Biochemist: Phospholipin, a scorpion phospholipase A2, offers a site where greasy and aromatic side chains lie among charges and exposed loop backbone. How does a minibinder cover the grease without stranding polar groups?

The target is MVDLARRCSGSTEGRFLMWECTKWCGPGNNAKCESDLGPLEADKCCRTHDHCDYIASGETKYGITNYAFFTKLNCKCEEAFDRCLTEAYNKEEKESAKSSTKRLQNFYFGTYSPECYVVTCNSKRSGRDAGCENGVATWKKSYKD

The starting binder is MFAAIDRRMAREIRESGESASELAEQLKALFRRYRRLKRDPSASAAELQEARKEALIAAFQFVVKSGGKMSPSEDRLLERVSDAFRNQ

Computed backbone of the complex, before any changes:
């Protein structure tokens, strides 16, 4: 069996700084394709999170403007990310992987703690708040707000 | 995580040869500067946001390079940074 520490120790040529044993948990991604995942279960969570609806720095969308340096995401996506990381934590068998996952989760929601937005759609047909083009959004300090 | 950062910005957050201890010192300095600017009524919102960005990038680099093994003093540093940002 290949343990997590042995598989993750050799990163020397990555283009972007990523969380250990991941291809998607950091700025951008180091994945060759959508199915390319590192061994940490949380990497699946980061991949999904990287595909969320977002408002770029300086962009106006849904009637609100992101004046911050980093992208801001829909609050439902942030909540899903937090829950996914909890599930990934529970799924990991090795203590080192559990610890790494908890530190990732704590860094993102504890240290970074981004604002997110909630979209109210004008169309009752959607049922999907994220990605509603005619929607109007408000900022929240966090998805828990 | 940090999705949609363009390639120019992602290059600034690439792997480097700096050690965890060097990154911890950088984080301390950047966090100290952030706190000074936050208390300064003449500091612009843009200056404060830039300082917050720099401290956050340094915190990310530090946590990744520490490999998940932080001393008690390093844990306290990250906790102080987290508390300050959470109250934004």
């Amino acid at each position: 069996m290949v343990d997590l520490a042995r598989r993750c120790s050799g990163s020397t040529e990555g283009r972007f700084l990523m969380w250990e044993c991941t291809k998607w948990c950091g700025p951008g991604n180091n994945a060759k394709c959508e199915s390319d995942l590192g061994p940490l279960e949380a990497d699946k969570c980061c991949r999904t999170h990287d595909h969320c609806d977002y408002i770029a720095s300086g962009e106006t969308k849904y009637g609100i403007t992101n004046y911050a340096f980093f992208t801001k995401l829909n609050c439902k996506c942030e909540e899903a990310f937090d829950r996914c990381l909890t599930e990934a934590y529970n799924k990991e068998e090795k203590e080192s992987a559990k610890s790494s996952t908890k530190r990732l989760q704590n860094f993102y929601f504890g240290t970074y703690s981004p604002e997110c937005y909630v979209v109210t759609c004008n169309s009752k047909r959607s049922g999907r708040d994220a990605g509603c083009e005619n929607g109007v959004a408000t900022w929240k300090k966090s998805y828990k707000d | 995580m940090f999705a949609a950062i363009d390639r120019r910005m992602a290059r600034e957050i690439r792997e480097s040869g700096e050690s965890a201890s060097e990154l911890a010192e950088q984080l301390k300095a950047l966090f100290r500067r952030y706190r000074r600017l936050k208390r300064d009524p003449s500091a612009s919102a843009a200056e404060l946001q830039e300082a917050r960005k720099e401290a956050l990038i340094a915190a990310f680099q530090f946590v990744v390079k520490s490999g998940g093994k932080m001393s008690p003093s390093e844990d306290r540093l990250l906790e102080r940074v987290s508390d300050a940002f959470r109250n934004q």

Structural biologist: We can compare substitutions against the parent, the best design so far. Every structure and change in binding here is computed, not measured. Substituted residues are the binder's, and the partners they touch are the target's.

Biochemist: Round one combines A3F and V64P. Loop residue A3 touches D50 and hydrogen-bonds to T71 through its backbone, while V64, in helix 3, meets L17.

Structural biologist: The predicted effect is strongly negative, and no reliable pose emerges. Proline may disrupt the helix, or phenylalanine may crowd the loop.

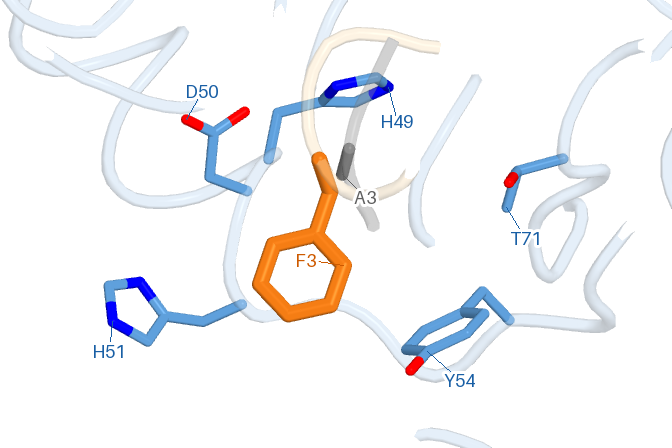
A3F near target D50 and T71, with the old side chain gray, the new one orange and target residues blue. Each close-up shows one of several predicted models, with close polar atoms joined by dashes; the discussion ignores those that don't recur across predictions.

Biochemist: What about I5F, R14W and G67I? These loop residues only graze the target: I5 at F70, R14 at R15 through L17, and G67 at E20.

Structural biologist: Together they have a negative predicted effect. F5 reaches P27 and F70, W14 meets R15, and I67 meets W19 and E20, so the added contacts don't explain the loss.

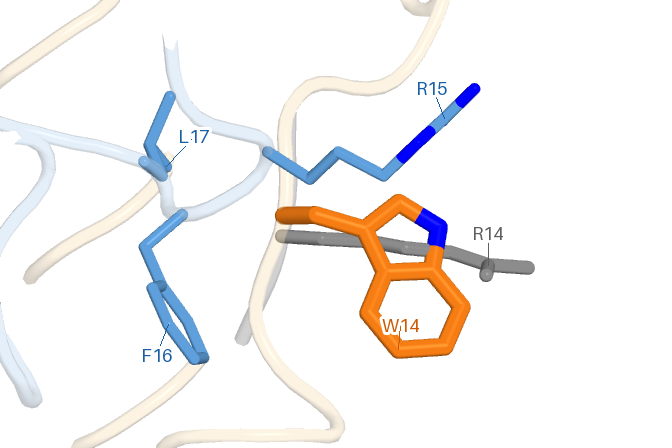
R14W beside target R15, F16 and L17.

Biochemist: Next come F60D, S82T and F85N. F60, in helix 3, rests against P27 and F107. In helix 4, S82 hydrogen-bonds to T111, which F85 also touches.

Structural biologist: The prediction is sharply negative, with no dependable pose. A carboxylate on that hydrophobic patch is a plausible culprit, though not tested alone.

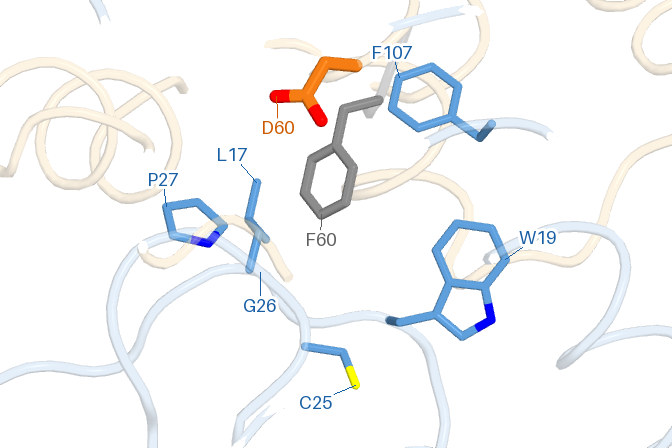
F60D with target W19, P27 and F107.

Biochemist: And F2W? In the N-terminal loop, F2 lies against G26, P27 and F107.

Structural biologist: It has a large negative predicted effect. Tryptophan keeps those partners and hydrogen-bonds to the C25 backbone, so the contacts offer no clear reason.

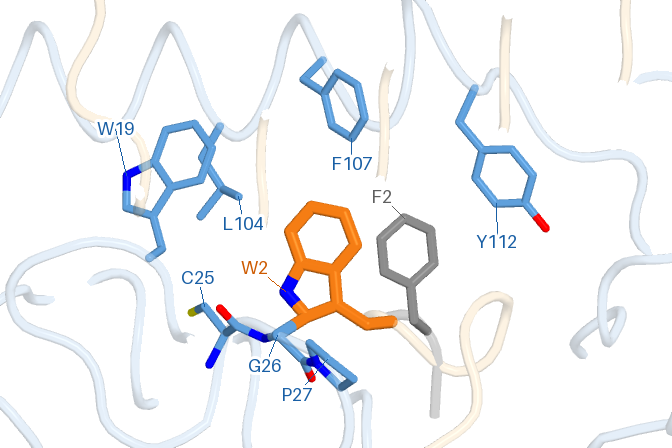
F2W among target C25, G26, P27 and F107.

Biochemist: Now M1F. The methionine sits against C25, L104 and Y108, with backbone hydrogen bonds to H49 and D50.

Structural biologist: Negative, by the prediction. The ring retains all that and adds C46 and F81. Perhaps it fits this pose less comfortably than flexible methionine.

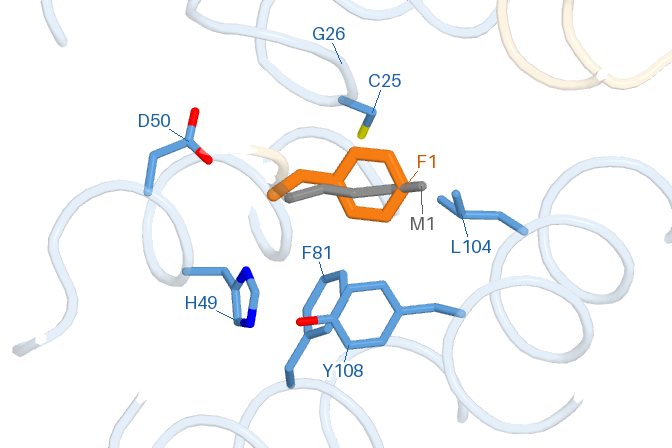
M1F among target C25, F81, L104 and Y108.

Biochemist: Round six pairs I5L with K69N. I5 brushes F70, and the binder's K69, in a loop, has no lasting partner.

Structural biologist: The predicted effect is positive, making this the parent. L5 settles on P27, N69 stays free, and binder R7 gains a salt bridge to target E13. Leucine may seat the loop better, but either substitution could be responsible.

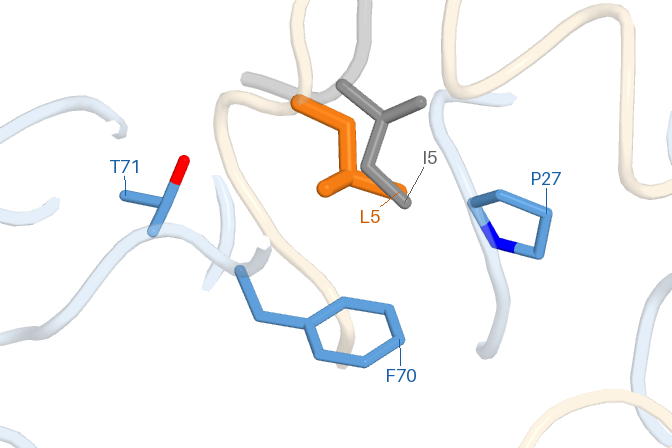
I5L near target P27, F70 and T71.

Biochemist: What happens with V63F? This helix 3 valine contacts W19 and F107.

Structural biologist: The predicted effect is heavily negative. The ring also reaches R103 and L104, but binder I13 loses a backbone bond to target L17, and binder F60 leaves target W19. The bulk probably displaces its neighbours.

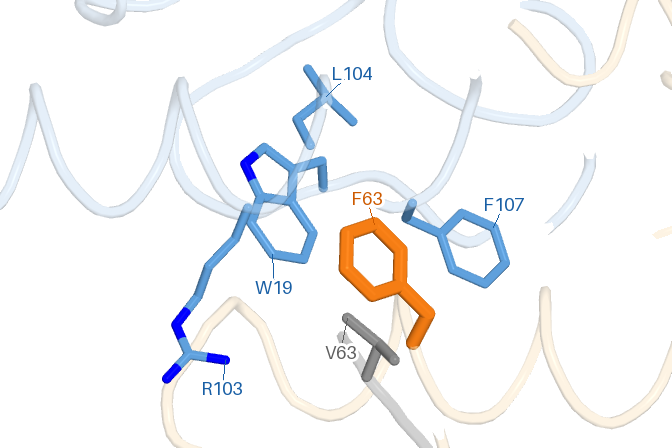
V63F among target W19, R103, L104 and F107.

Biochemist: And L78H, in helix 4, where leucine hardly reaches T111?

Structural biologist: That comes out negative in the prediction. Histidine hydrogen-bonds to T111, while binder R14 loses target F16. The new bond may not repay the cost of shedding water.

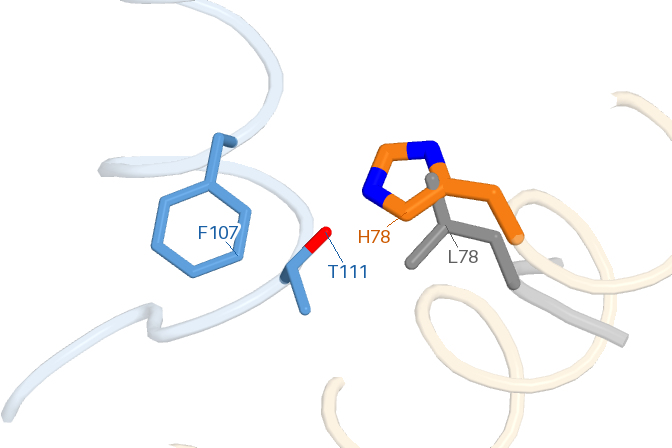
L78H near target F107 and T111.

Biochemist: Then A4S, K53R and F85L. In this parent, loop residue A4 touches Y54, helix 3's K53 lies on F69 and F70, and F85 skims T111.

Structural biologist: Their predicted effect is strongly negative. R53 and L85 keep their partners, but S4 moves to L73 and T71, bonding to the latter, and the binder's R7 salt bridge disappears. The N-terminal loop may be pulled out of place.

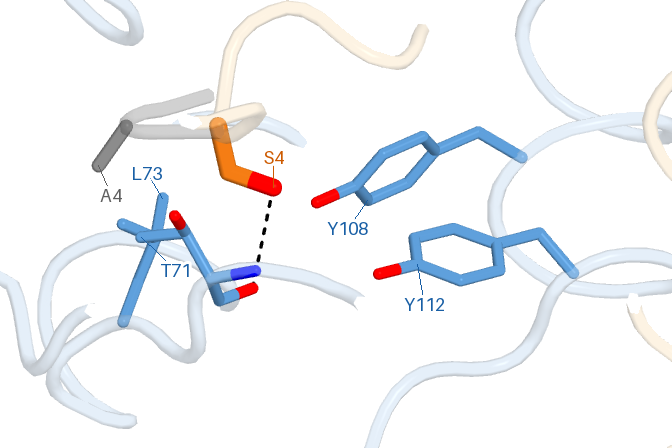
A4S near target T71 and L73, with the old binder overlaid on the new pose.

Biochemist: Round ten is F2W on the current parent, where F2 contacts G26, P27, F70 and Y112.

Structural biologist: Here the predicted effect is positive, and it carries forward. W2 spans P27, F70, F107 and Y112, and forms a backbone bond with G28. This parent differs from round four's only by I5L and K69N, which presumably let the larger ring settle differently.

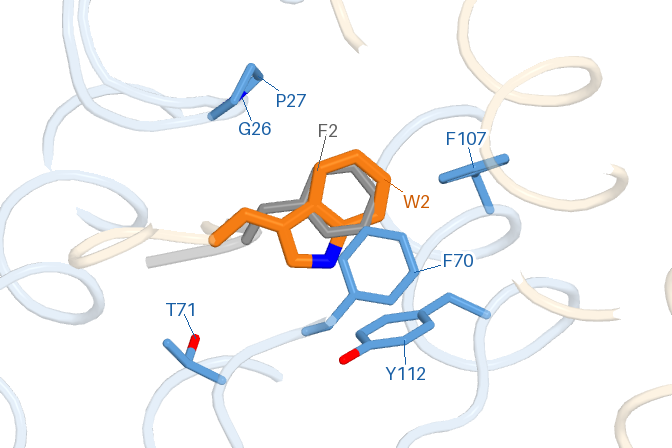
F2W among target P27, F70, F107 and Y112.

Biochemist: How about M1F, A10K and S82G? M1 now touches C25, G26, F107 and Y108, with backbone bonds to W24 and D50. A10, in helix 1, meets F16, and S82 bonds to T111.

Structural biologist: A positive predicted effect makes this the new parent. F1 adds F81, L104 and a backbone bond to G26, and K10 adds P27. G82 gives up its bond, but binder L78 and R86 gain bonds to target T111 and S113. Helix 4 may sit closer, though no single substitution can take the credit.

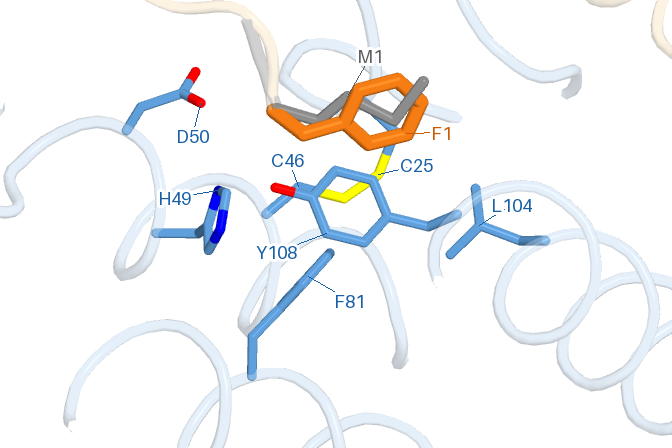
M1F among target C25, D50, F81, L104 and Y108.

Biochemist: F1Y, then? F1 occupies the pocket lined by C25, F81, L104, F107 and Y108.

Structural biologist: The predicted effect is negative, and large. Tyrosine loses F107 and the backbone bonds to W24 and G26. Its hydroxyl likely suits the greasy pocket poorly, shifting the terminus.

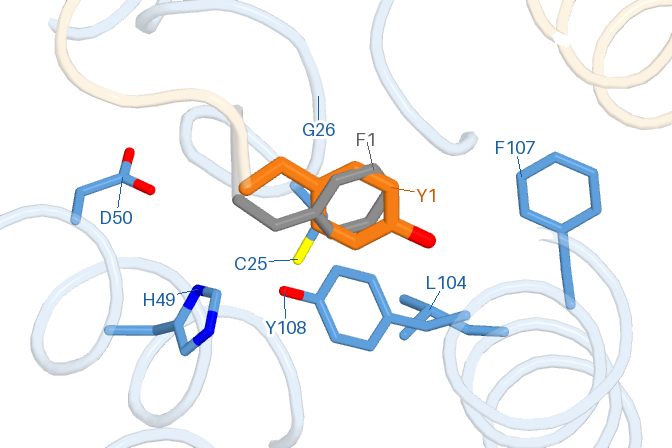
F1Y among target C25, G26, L104, F107 and Y108.

Biochemist: Next are W2Y, K53E and R86M. W2 spans P27, F70, F107 and Y112, K53 rests on F69 and F70, and helix 4's R86 bonds to G110 and S113.

Structural biologist: Strongly negative, in the prediction. The pose shifts: Y2 moves to T71 and L73, E53 to A68 and F69, and M86 loses the bonds. Binder F1 also slips from target F81 and F107. Several supports probably fail together.

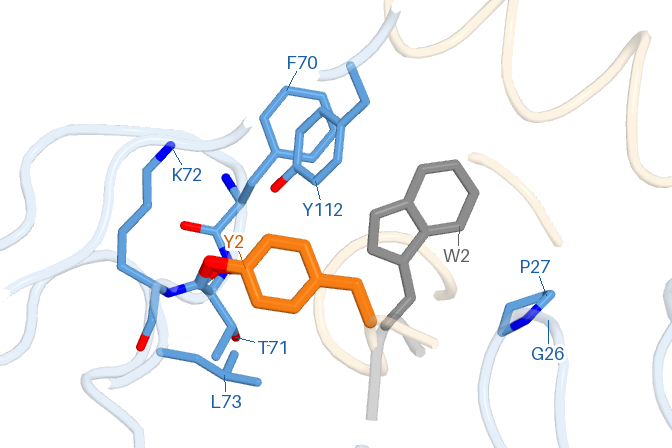
W2Y with target P27, F70, T71 and L73.

Biochemist: What of E15Q with F60L? Loop residue E15 touches L17, and F60 covers L17, W19 and F107.

Structural biologist: The predicted effect is severely negative, leaving no trustworthy pose. Leucine may be too small for that patch, although E15Q could contribute.

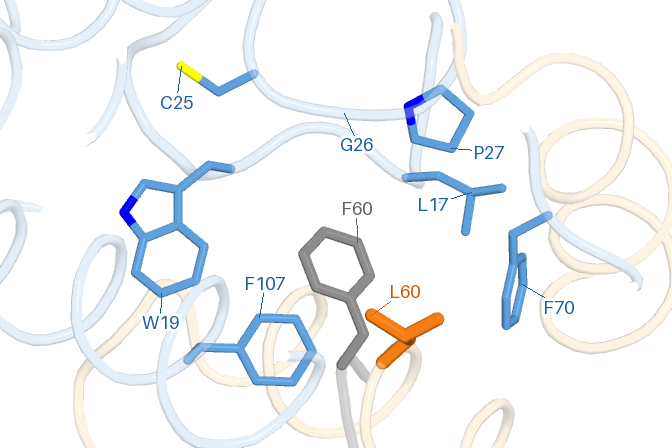
F60L among target L17, W19 and F107.

Biochemist: And V63D, where valine still meets W19 and F107?

Structural biologist: The predicted effect is about neutral, so the parent stays. Aspartate keeps W19, loses F107 and forms a salt bridge with R103, which may offset the lost packing.

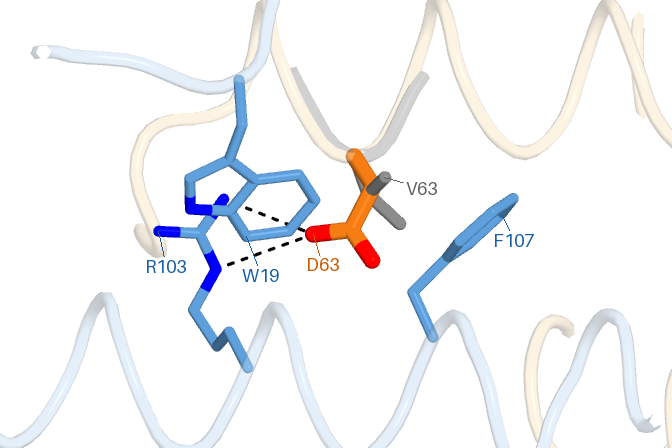
V63D beside target W19, R103 and F107.

Biochemist: What about F60I alone, replacing that ring against L17, W19 and F107?

Structural biologist: A large negative effect is predicted. Isoleucine touches only F70, the pose moves, and binder F1 and W2 lose backbone bonds to target W24 and G28. The ring seems to hold the whole arrangement, consistent with both earlier replacements.

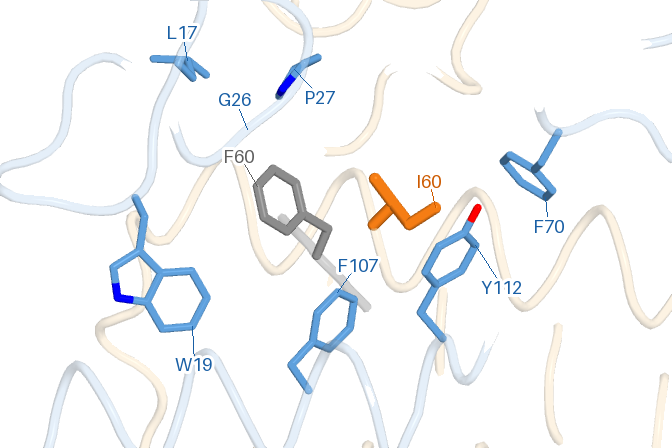
F60I with target L17, W19, F70 and F107.

Biochemist: Which design is best overall?

Structural biologist: Round eleven's, carrying M1F, F2W, I5L, A10K, K69N and S82G. Its predicted binding is far better than the start's, with a confidently modelled interface.

Its sequence is FWAALDRRMKREIRESGESASELAEQLKALFRRYRRLKRDPSASAAELQEARKEALIAAFQFVVKSGGNMSPSEDRLLERVGDAFRNQ

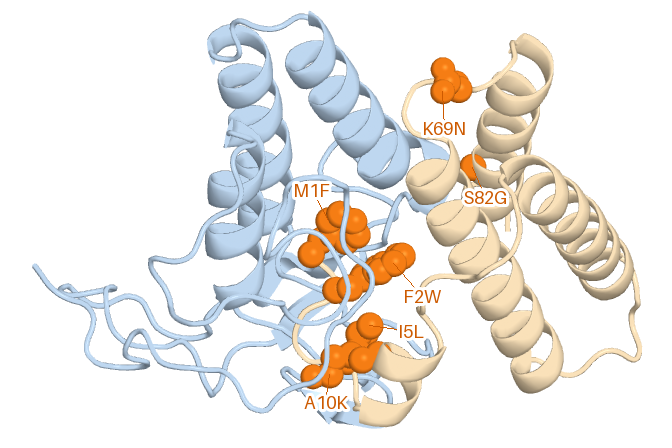
The final complex, with the target pale blue, the binder pale orange and side chains that differ from the start as orange spheres.

Biochemist: So what does this target want?

Structural biologist: The predictions favor an aromatic N-terminus: binder F1 in the pocket by target F81, L104 and Y108, and binder W2 across target P27, F70, F107 and Y112, both making backbone bonds. Each depends on context, having fared worse in the starting design. They also favor phenylalanine at binder position 60, over target L17, W19 and F107, and a small residue at 63, either valine or an aspartate paired with target R103. Binder L5 and R86 support the edges, though neither is tested alone. Avoid a hydroxyl on the ring at 1, loss of the ring at 60, bulk at 63 and histidine at 78, and don't assume that more contacts mean stronger predicted binding.